# Designing a minibinder against the acyl-CoA thioester hydrolase YbgC

Target, bacterial YbgC: MARSDFDFHFPFRIRYSEVDGQRVVFNAHYLTYFDTAITEFLRSREIGYNDHFSPDTFDFHLVKATVEYKRPIRFDDEIDVCVRIGAAGRSSVTFAIEIHPKGEDALLSTGEIIWVYTDMKAGRSAPVPGWFLERMGWQGA

Starting binder: SKSLELKPIELAPNDKFTITLEMVKGDDSYKLVIGLNPEYLSASEEEREEYERVFQKAQDIANRDLVKFFRES

Computed backbone of the complex, before any changes:
Amino acid sequence: MARSDFDFHFPFRIRYSEVDGQRVVFNAHYLTYFDTAITEFLRSREIGYNDHFSPDTFDFHLVKATVEYKRPIRFDDEIDVCVRIGAAGRSSVTFAIEIHPKGEDALLSTGEIIWVYTDMKAGRSAPVPGWFLERMGWQGA
Amino acid sequence: SKSLELKPIELAPNDKFTITLEMVKGDDSYKLVIGLNPEYLSASEEEREEYERVFQKAQDIANRDLVKFFRES
Repeated sequence: MARSDFDFHFPFRIRYSEVDGQRVVFNAHYLTYFDTAITEFLRSREIGYNDHFSPDTFDFHLVKATVEYKRPIRFDDEIDVCVRIGAAGRSSVTFAIEIHPKGEDALLSTGEIIWVYTDMKAGRSAPVPGWFLERMGWQGA
Repeated sequence: SKSLELKPIELAPNDKFTITLEMVKGDDSYKLVIGLNPEYLSASEEEREEYERVFQKAQDIANRDLVKFFRES
């Protein structure tokens, strides 16, 4: 997969607080980068998360995260976190993610994040709204 | 070249949800898979806080392995 397969990315510059004593980013921050980039992906499609989803009504829940680490990310690196929808089921959305150095095709990391749409009051999954998939430009269902 | 697969580590803070960590060390990459039991949706606030504590412990373990992997690569 090349970065040209993605039409959205979110840039980060790695801060000192995000690295360990060997100047490599802690694994937990990768998940934060993914989550932030997904939220900004939604925003780029005019979906403000808190305008539509809430733990009191209907919300997305993470059910699976896969992170593949290929090369270290270090303090002061600039990276692009690329996001696209890779799959959508009845109640689920899968985001495919790649991390590249800013403006480069080298691959630092890949990710797969699976969200399940949930009726919070009923405590069970719910169909992903058609308007969400349409706004995100998903056509593979 | 050899790939090492570690057995999944199951961290079950209570009866309602389970965190599964699968760590796979390959020749040119390290993969972490985190799965949540669907019953997480019915967890109380206290149960979710315990989940977060267990999840942080699991992340610390994974980070130690990741640092070693990068050193060896």

The site centres on an exposed target strand, His61 to Tyr69, which pairs backbone to backbone with binder residues 30 to 36. A binder helix lies against target Val24, Phe26, Asn27, Ala28 and Pro72, and a binder loop reaches target His61 and Thr118.

All structures and outcomes here are computer predictions, with nothing measured in a lab. Each step modifies the incumbent, the best design so far, and is compared with it. Substitutions always refer to the binder.

## Step 1: Leu32Glu

Predicted binding is essentially unchanged, so the incumbent stays. Glutamate keeps the backbone pairing with target Val67 and adds hydrogen bonds to target Asn27 and Tyr69. The cost of partly burying a charge may offset them, as may binder Gln59 losing its packing on target Ala28.

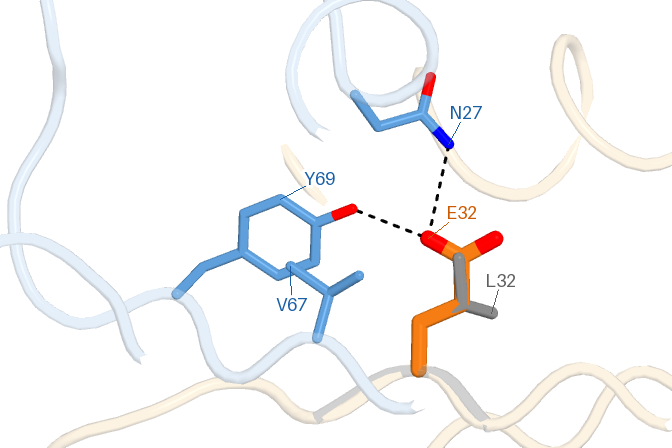
Leu32Glu near target Asn27, Val67 and Tyr69, with the old side chain gray, the new one orange and target residues blue. In every panel, a dashed line is a polar contact in that particular model; some don't hold up in repeat predictions, and the text doesn't count them.

## Step 2: Lys31Glu, Leu36Ala, Phe70Leu

The modelled interface deteriorates, and the set is dropped. No reliable complex emerges, so only the old contacts offer clues. Binder Leu36 covers target Leu62 and Val63, and binder Phe70 covers target Val24, Tyr69, Arg71 and Pro72; smaller side chains probably cover less. Lys31Glu also reverses a charge beside target Thr66.

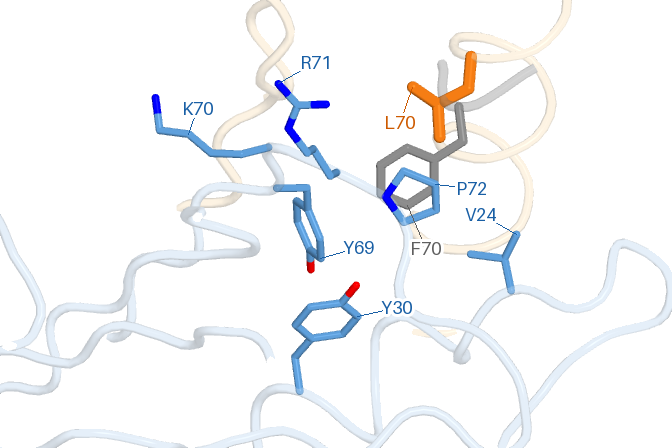
Phe70Leu among target Val24, Tyr30 and Tyr69 to Pro72.

## Step 3: Asp28Phe, Leu32Lys, Leu36Phe

This variant is less likely to bind, by the model, and is discarded with its placement uncertain. Binder Asp28 only grazes the target. Lysine puts a positive charge in the paired strand, while phenylalanine at 36 may be too bulky beside target Leu62 and Val63.

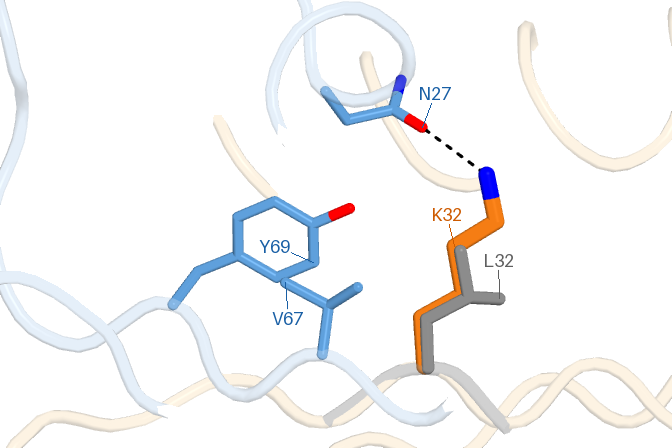
Leu32Lys near target Asn27, Val67 and Tyr69.

## Step 4: Ser29Arg, Leu41Arg, Gln59Asn

Predicted binding is reduced, with no clear docking, and the incumbent stands. Binder Ser29 hydrogen-bonds to target Glu68 but also touches target Lys70, which could repel arginine. Binder Leu41 rests on target His61 and Thr118, where a charge may fit poorly. Asparagine at 59 has less reach toward target Ala28.

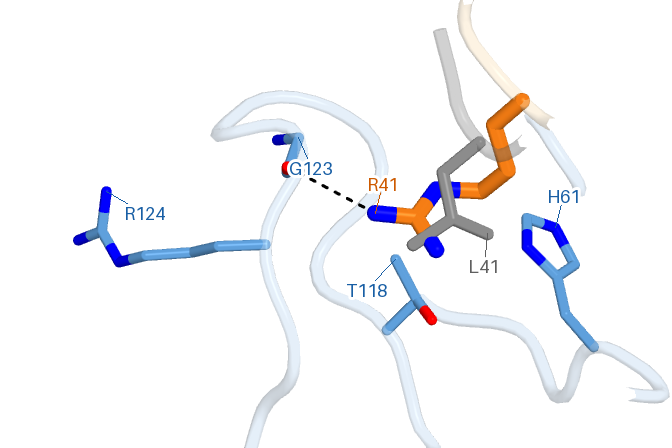
Leu41Arg near target His61, Thr118, Gly123 and Arg124.

## Step 5: Asp28Arg, Leu32Arg, Leu36Lys, Leu41Ile

The modelled interface deteriorates and has no settled arrangement, so none of these is kept. Lysine at 36 brings charge to the hydrophobic target Leu62 and Val63, a plausible cause. The arginines add more positive charge, and the milder Leu41Ile cannot be judged separately.

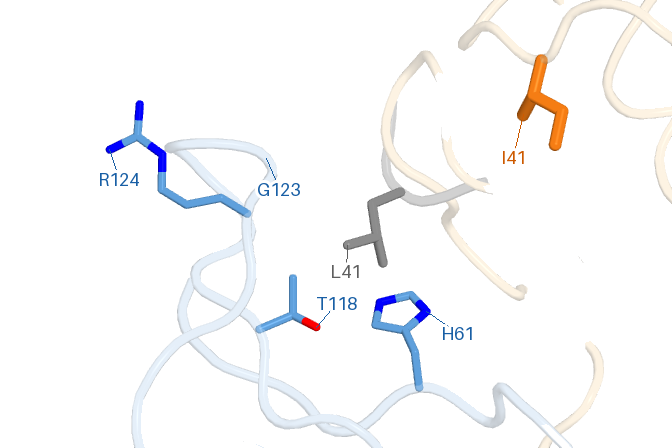
Leu41Ile, laid onto the incumbent's pose, near target His61, Thr118, Gly123 and Arg124.

## Step 6: Tyr30Leu, Leu32Glu, Leu36Ile

Predicted binding is improved, and this becomes the incumbent. Binder Leu30 preserves the packing and backbone bonding with target Tyr69, to which binder Glu32 adds a hydrogen bond. Binder Ile36 still covers target Leu62 and Val63, and its β-branched shape suits a strand. Since Leu32Glu alone is neutral, the gain presumably needs at least one of its companions.

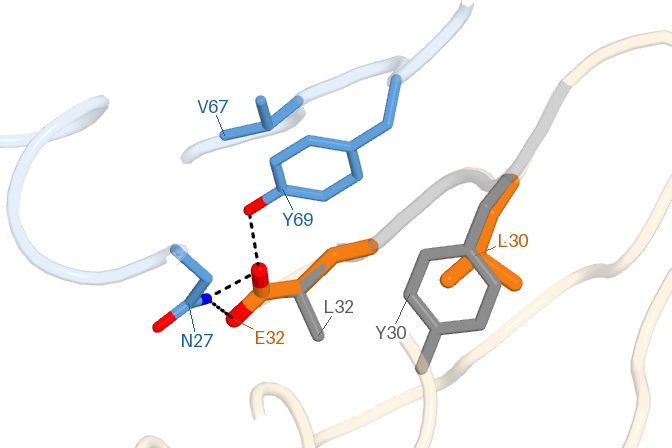
Leu32Glu and Tyr30Leu near target Asn27, Val67 and Tyr69.

## Step 7: Glu32His, Ile34Val, Asn63Pro

The model finds this design far less likely to bind and cannot place it reliably, so it is dropped. Proline probably distorts the binder helix, and it lacks the amide with which Asn63 bonds to the backbone of target Asn27. Histidine may forfeit the bond to target Tyr69, while valine trims the residue paired with target Ala65.

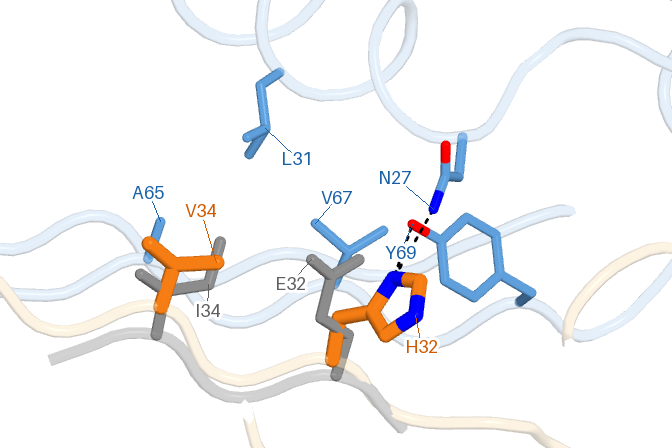
Glu32His and Ile34Val near target Asn27, Leu31, Ala65, Val67 and Tyr69.

## Step 8: Lys31Phe

Predicted binding is sharply reduced by this substitution alone, and lysine stays. It lies against target Thr66, near the acidic target Glu68. The variant gives no dependable complex, but a rigid, uncharged ring plausibly suits this polar face less than a flexible, positive side chain.

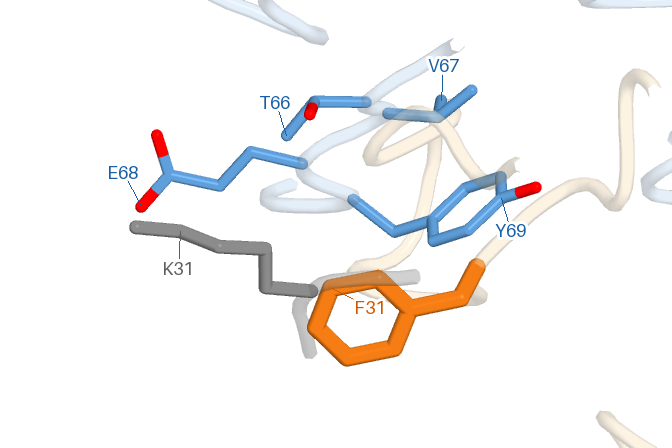
Lys31Phe, laid onto the incumbent's pose, beside target Thr66 to Tyr69.

## Step 9: Ser29His, Leu30Lys, Glu32Asp, Asn63Asp

The modelled interface deteriorates severely, leaving no clear binding mode, and the incumbent holds. Binder Ser29's bond to target Glu68 and binder Leu30's packing on target Tyr69 are both at risk. Aspartate may be too short at 32, and at 63 it cannot donate a hydrogen bond to the backbone of target Asn27.

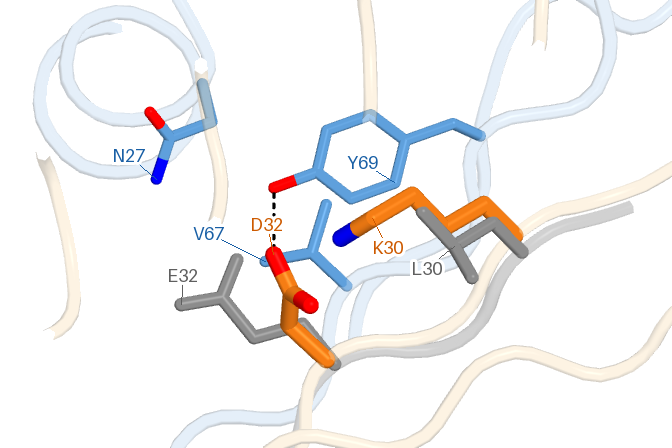
Glu32Asp and Leu30Lys near target Asn27, Val67 and Tyr69.

## Step 10: Leu30Arg, Ile36Thr, Leu41Arg

This combination is much less likely to bind, by the model, and is set aside without a credible docking. Each substitution makes a hydrophobic contact polar or charged: against target Tyr69, Leu62 and Val63, and His61 and Thr118, respectively. Threonine keeps the β-branch at 36, but that does not rescue the set.

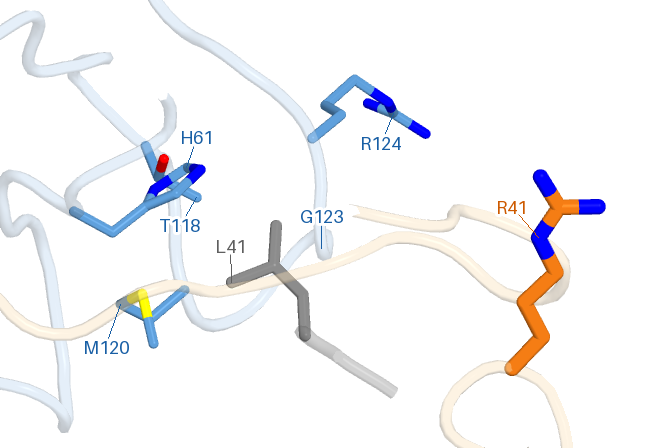
Leu41Arg, laid onto the incumbent's pose, near target His61, Thr118, Met120, Gly123 and Arg124.

## Step 11: Asn63Gln

The modelled interface improves, and glutamine is carried forward. It keeps the hydrogen bond to the backbone of target Asn27, while its packing shifts from that residue to target Phe26. The extra methylene may let the amide bond more comfortably. Binder Ser29 loses contact with target Lys70.

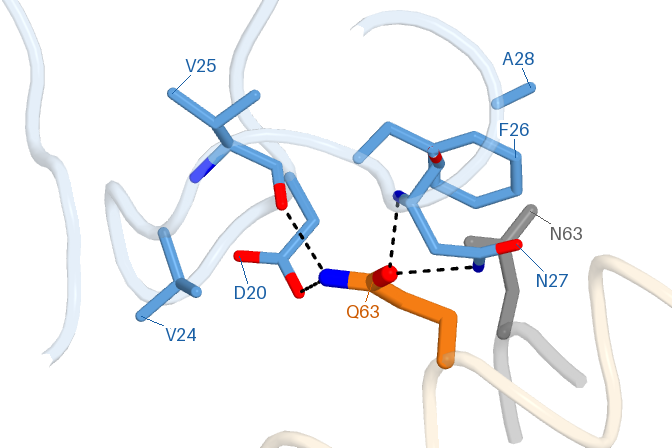
Asn63Gln near target Asp20 and Val24 to Ala28.

## Step 12: Val33Thr, Ser42Val, Gln59Leu, Phe70Trp

By the model, this design is more likely to bind, and it takes over as incumbent. Where valine only brushes the target, binder Thr33 hydrogen-bonds to target Thr66 and packs on target Lys64. Binder Val42 gains contact with target Gly123. The larger ring of binder Trp70 keeps target Val24, Arg71 and Pro72 and adds Tyr69 and Lys70.

Binder Leu59 retains the backbone bond to target Asn27 but loses the packing on Ala28, and binder Ser29 touches target Lys70 again. No single substitution can take the credit.

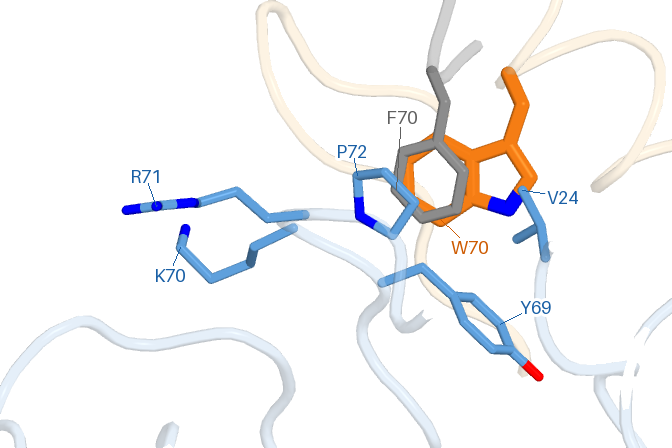
Phe70Trp among target Val24 and Tyr69 to Pro72.

## Step 13: Leu30Phe, Phe55Ile, Phe69Leu

Predicted binding is greatly reduced, with no stable placement, so the set is dropped. Binder Phe55 packs on target Leu62, which isoleucine may not reach. Binder Phe69 hardly meets the target but could support the fold. A ring at 30 is a less obvious culprit, since the starting tyrosine packs on target Tyr69.

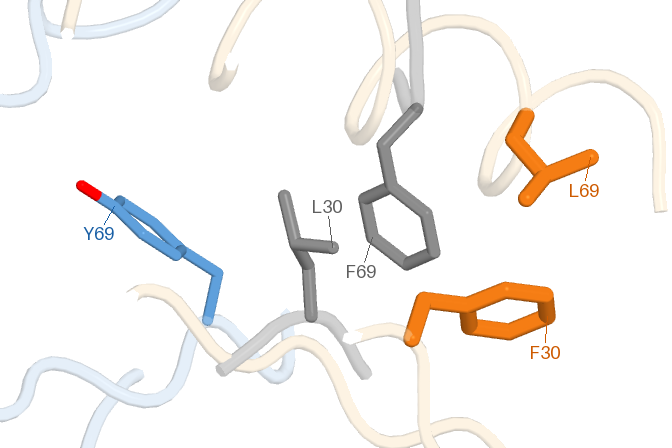
Leu30Phe and Phe69Leu beside target Tyr69.

## Step 14: Leu30Val, Lys31Arg, Leu41Tyr, Phe69Met

The modelled interface deteriorates badly and becomes ill-defined; the incumbent remains. Valine may fall short of target Tyr69, arginine could disturb the fit against target Thr66 and Glu68, and tyrosine may crowd target His61 and Thr118. Phe69Met alters only a marginal contact. The cause is unresolved.

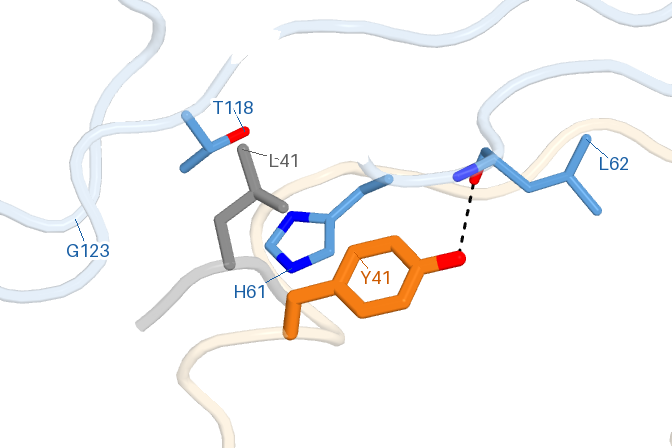
Leu41Tyr near target His61, Leu62, Thr118 and Gly123.

## Step 15: Lys2Ser, Gly35Thr, Leu41Pro

Predicted binding is improved, and all three are kept. Binder Pro41 stays on target Thr118, trades target His61 for Met120, and may stiffen its loop. Binder Leu59 gains packing on target Ala28. Position 2 has no persistent target contact and position 35 still only skims target Val63 and Lys64, so contacts explain neither, though threonine favors a strand more than glycine does.

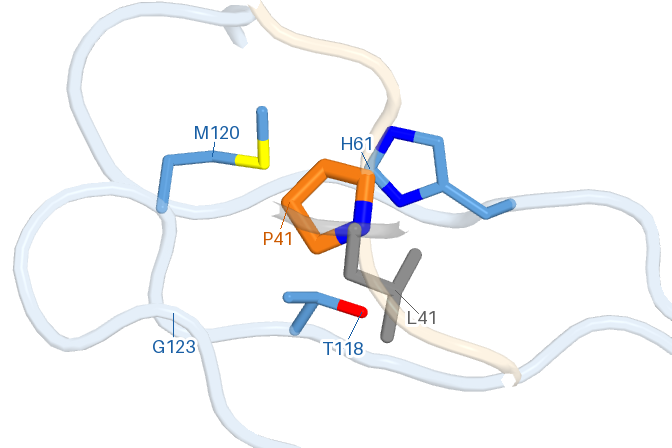
Leu41Pro near target His61, Thr118, Met120 and Gly123.

## Step 16: Ser29Arg, Ile34Val, Leu66Gln

The variant is far less likely to bind, by the model, and is discarded with no trustworthy complex. Binder Leu66 packs on target Asn27 and Tyr69, where polar glutamine may sit poorly. Ser29Arg and Ile34Val each appear in earlier losing sets and could also contribute.

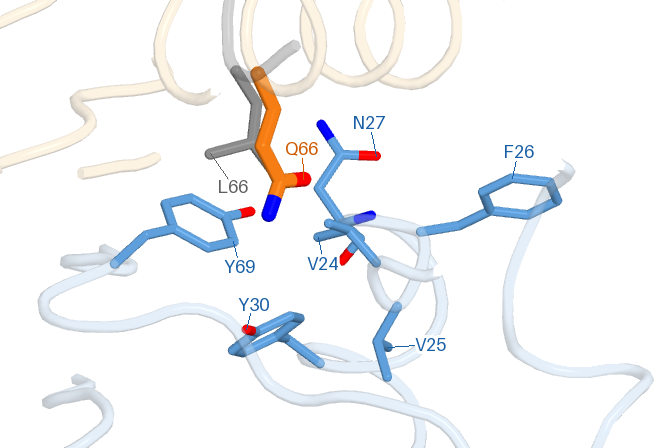
Leu66Gln near target Val24 to Asn27, Tyr30 and Tyr69.

## The final design

The best design comes from step 15 and carries the substitutions of steps 6, 11, 12 and 15. Its modelled interface is confident and much improved over the start.

Final binder: SSSLELKPIELAPNDKFTITLEMVKGDDSLKETITINPEYPVASEEEREEYERVFQKALDIAQRDLVKFWRES

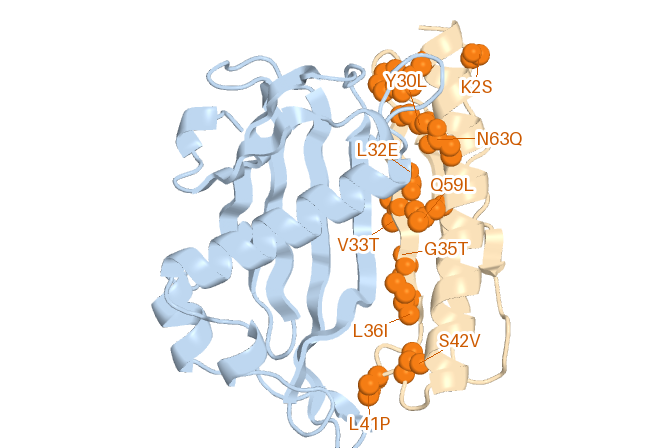
The final complex, with the target pale blue, the binder pale orange and side chains that differ from the start as orange spheres.

## What this target wants

The predictions favor a strand whose residues 30, 32, 34 and 36 pair with target Tyr69, Val67, Ala65 and Val63. They favor medium aliphatic side chains at binder 30, 34 and 36, with Glu32 bonding to target Asn27 and Tyr69. Polar binder Ser29, Lys31 and Thr33 suit target Glu68, Thr66 and Lys64.

On the binder helix, the predictions favor Gln63 donating a hydrogen bond to the backbone of target Asn27, hydrophobic residues at 55, 59 and 66, and a large aromatic at 70 across target Val24 and Pro72. Compact Pro41 fits against target Thr118 and Met120.

The clearest thing to avoid is phenylalanine at binder 31. Positive charge at 29, 30, 32, 36 or 41, smaller side chains at 34, 36, 55 or 70, and proline or aspartate at 63 also appear unfavorable, though they are tested only in combination.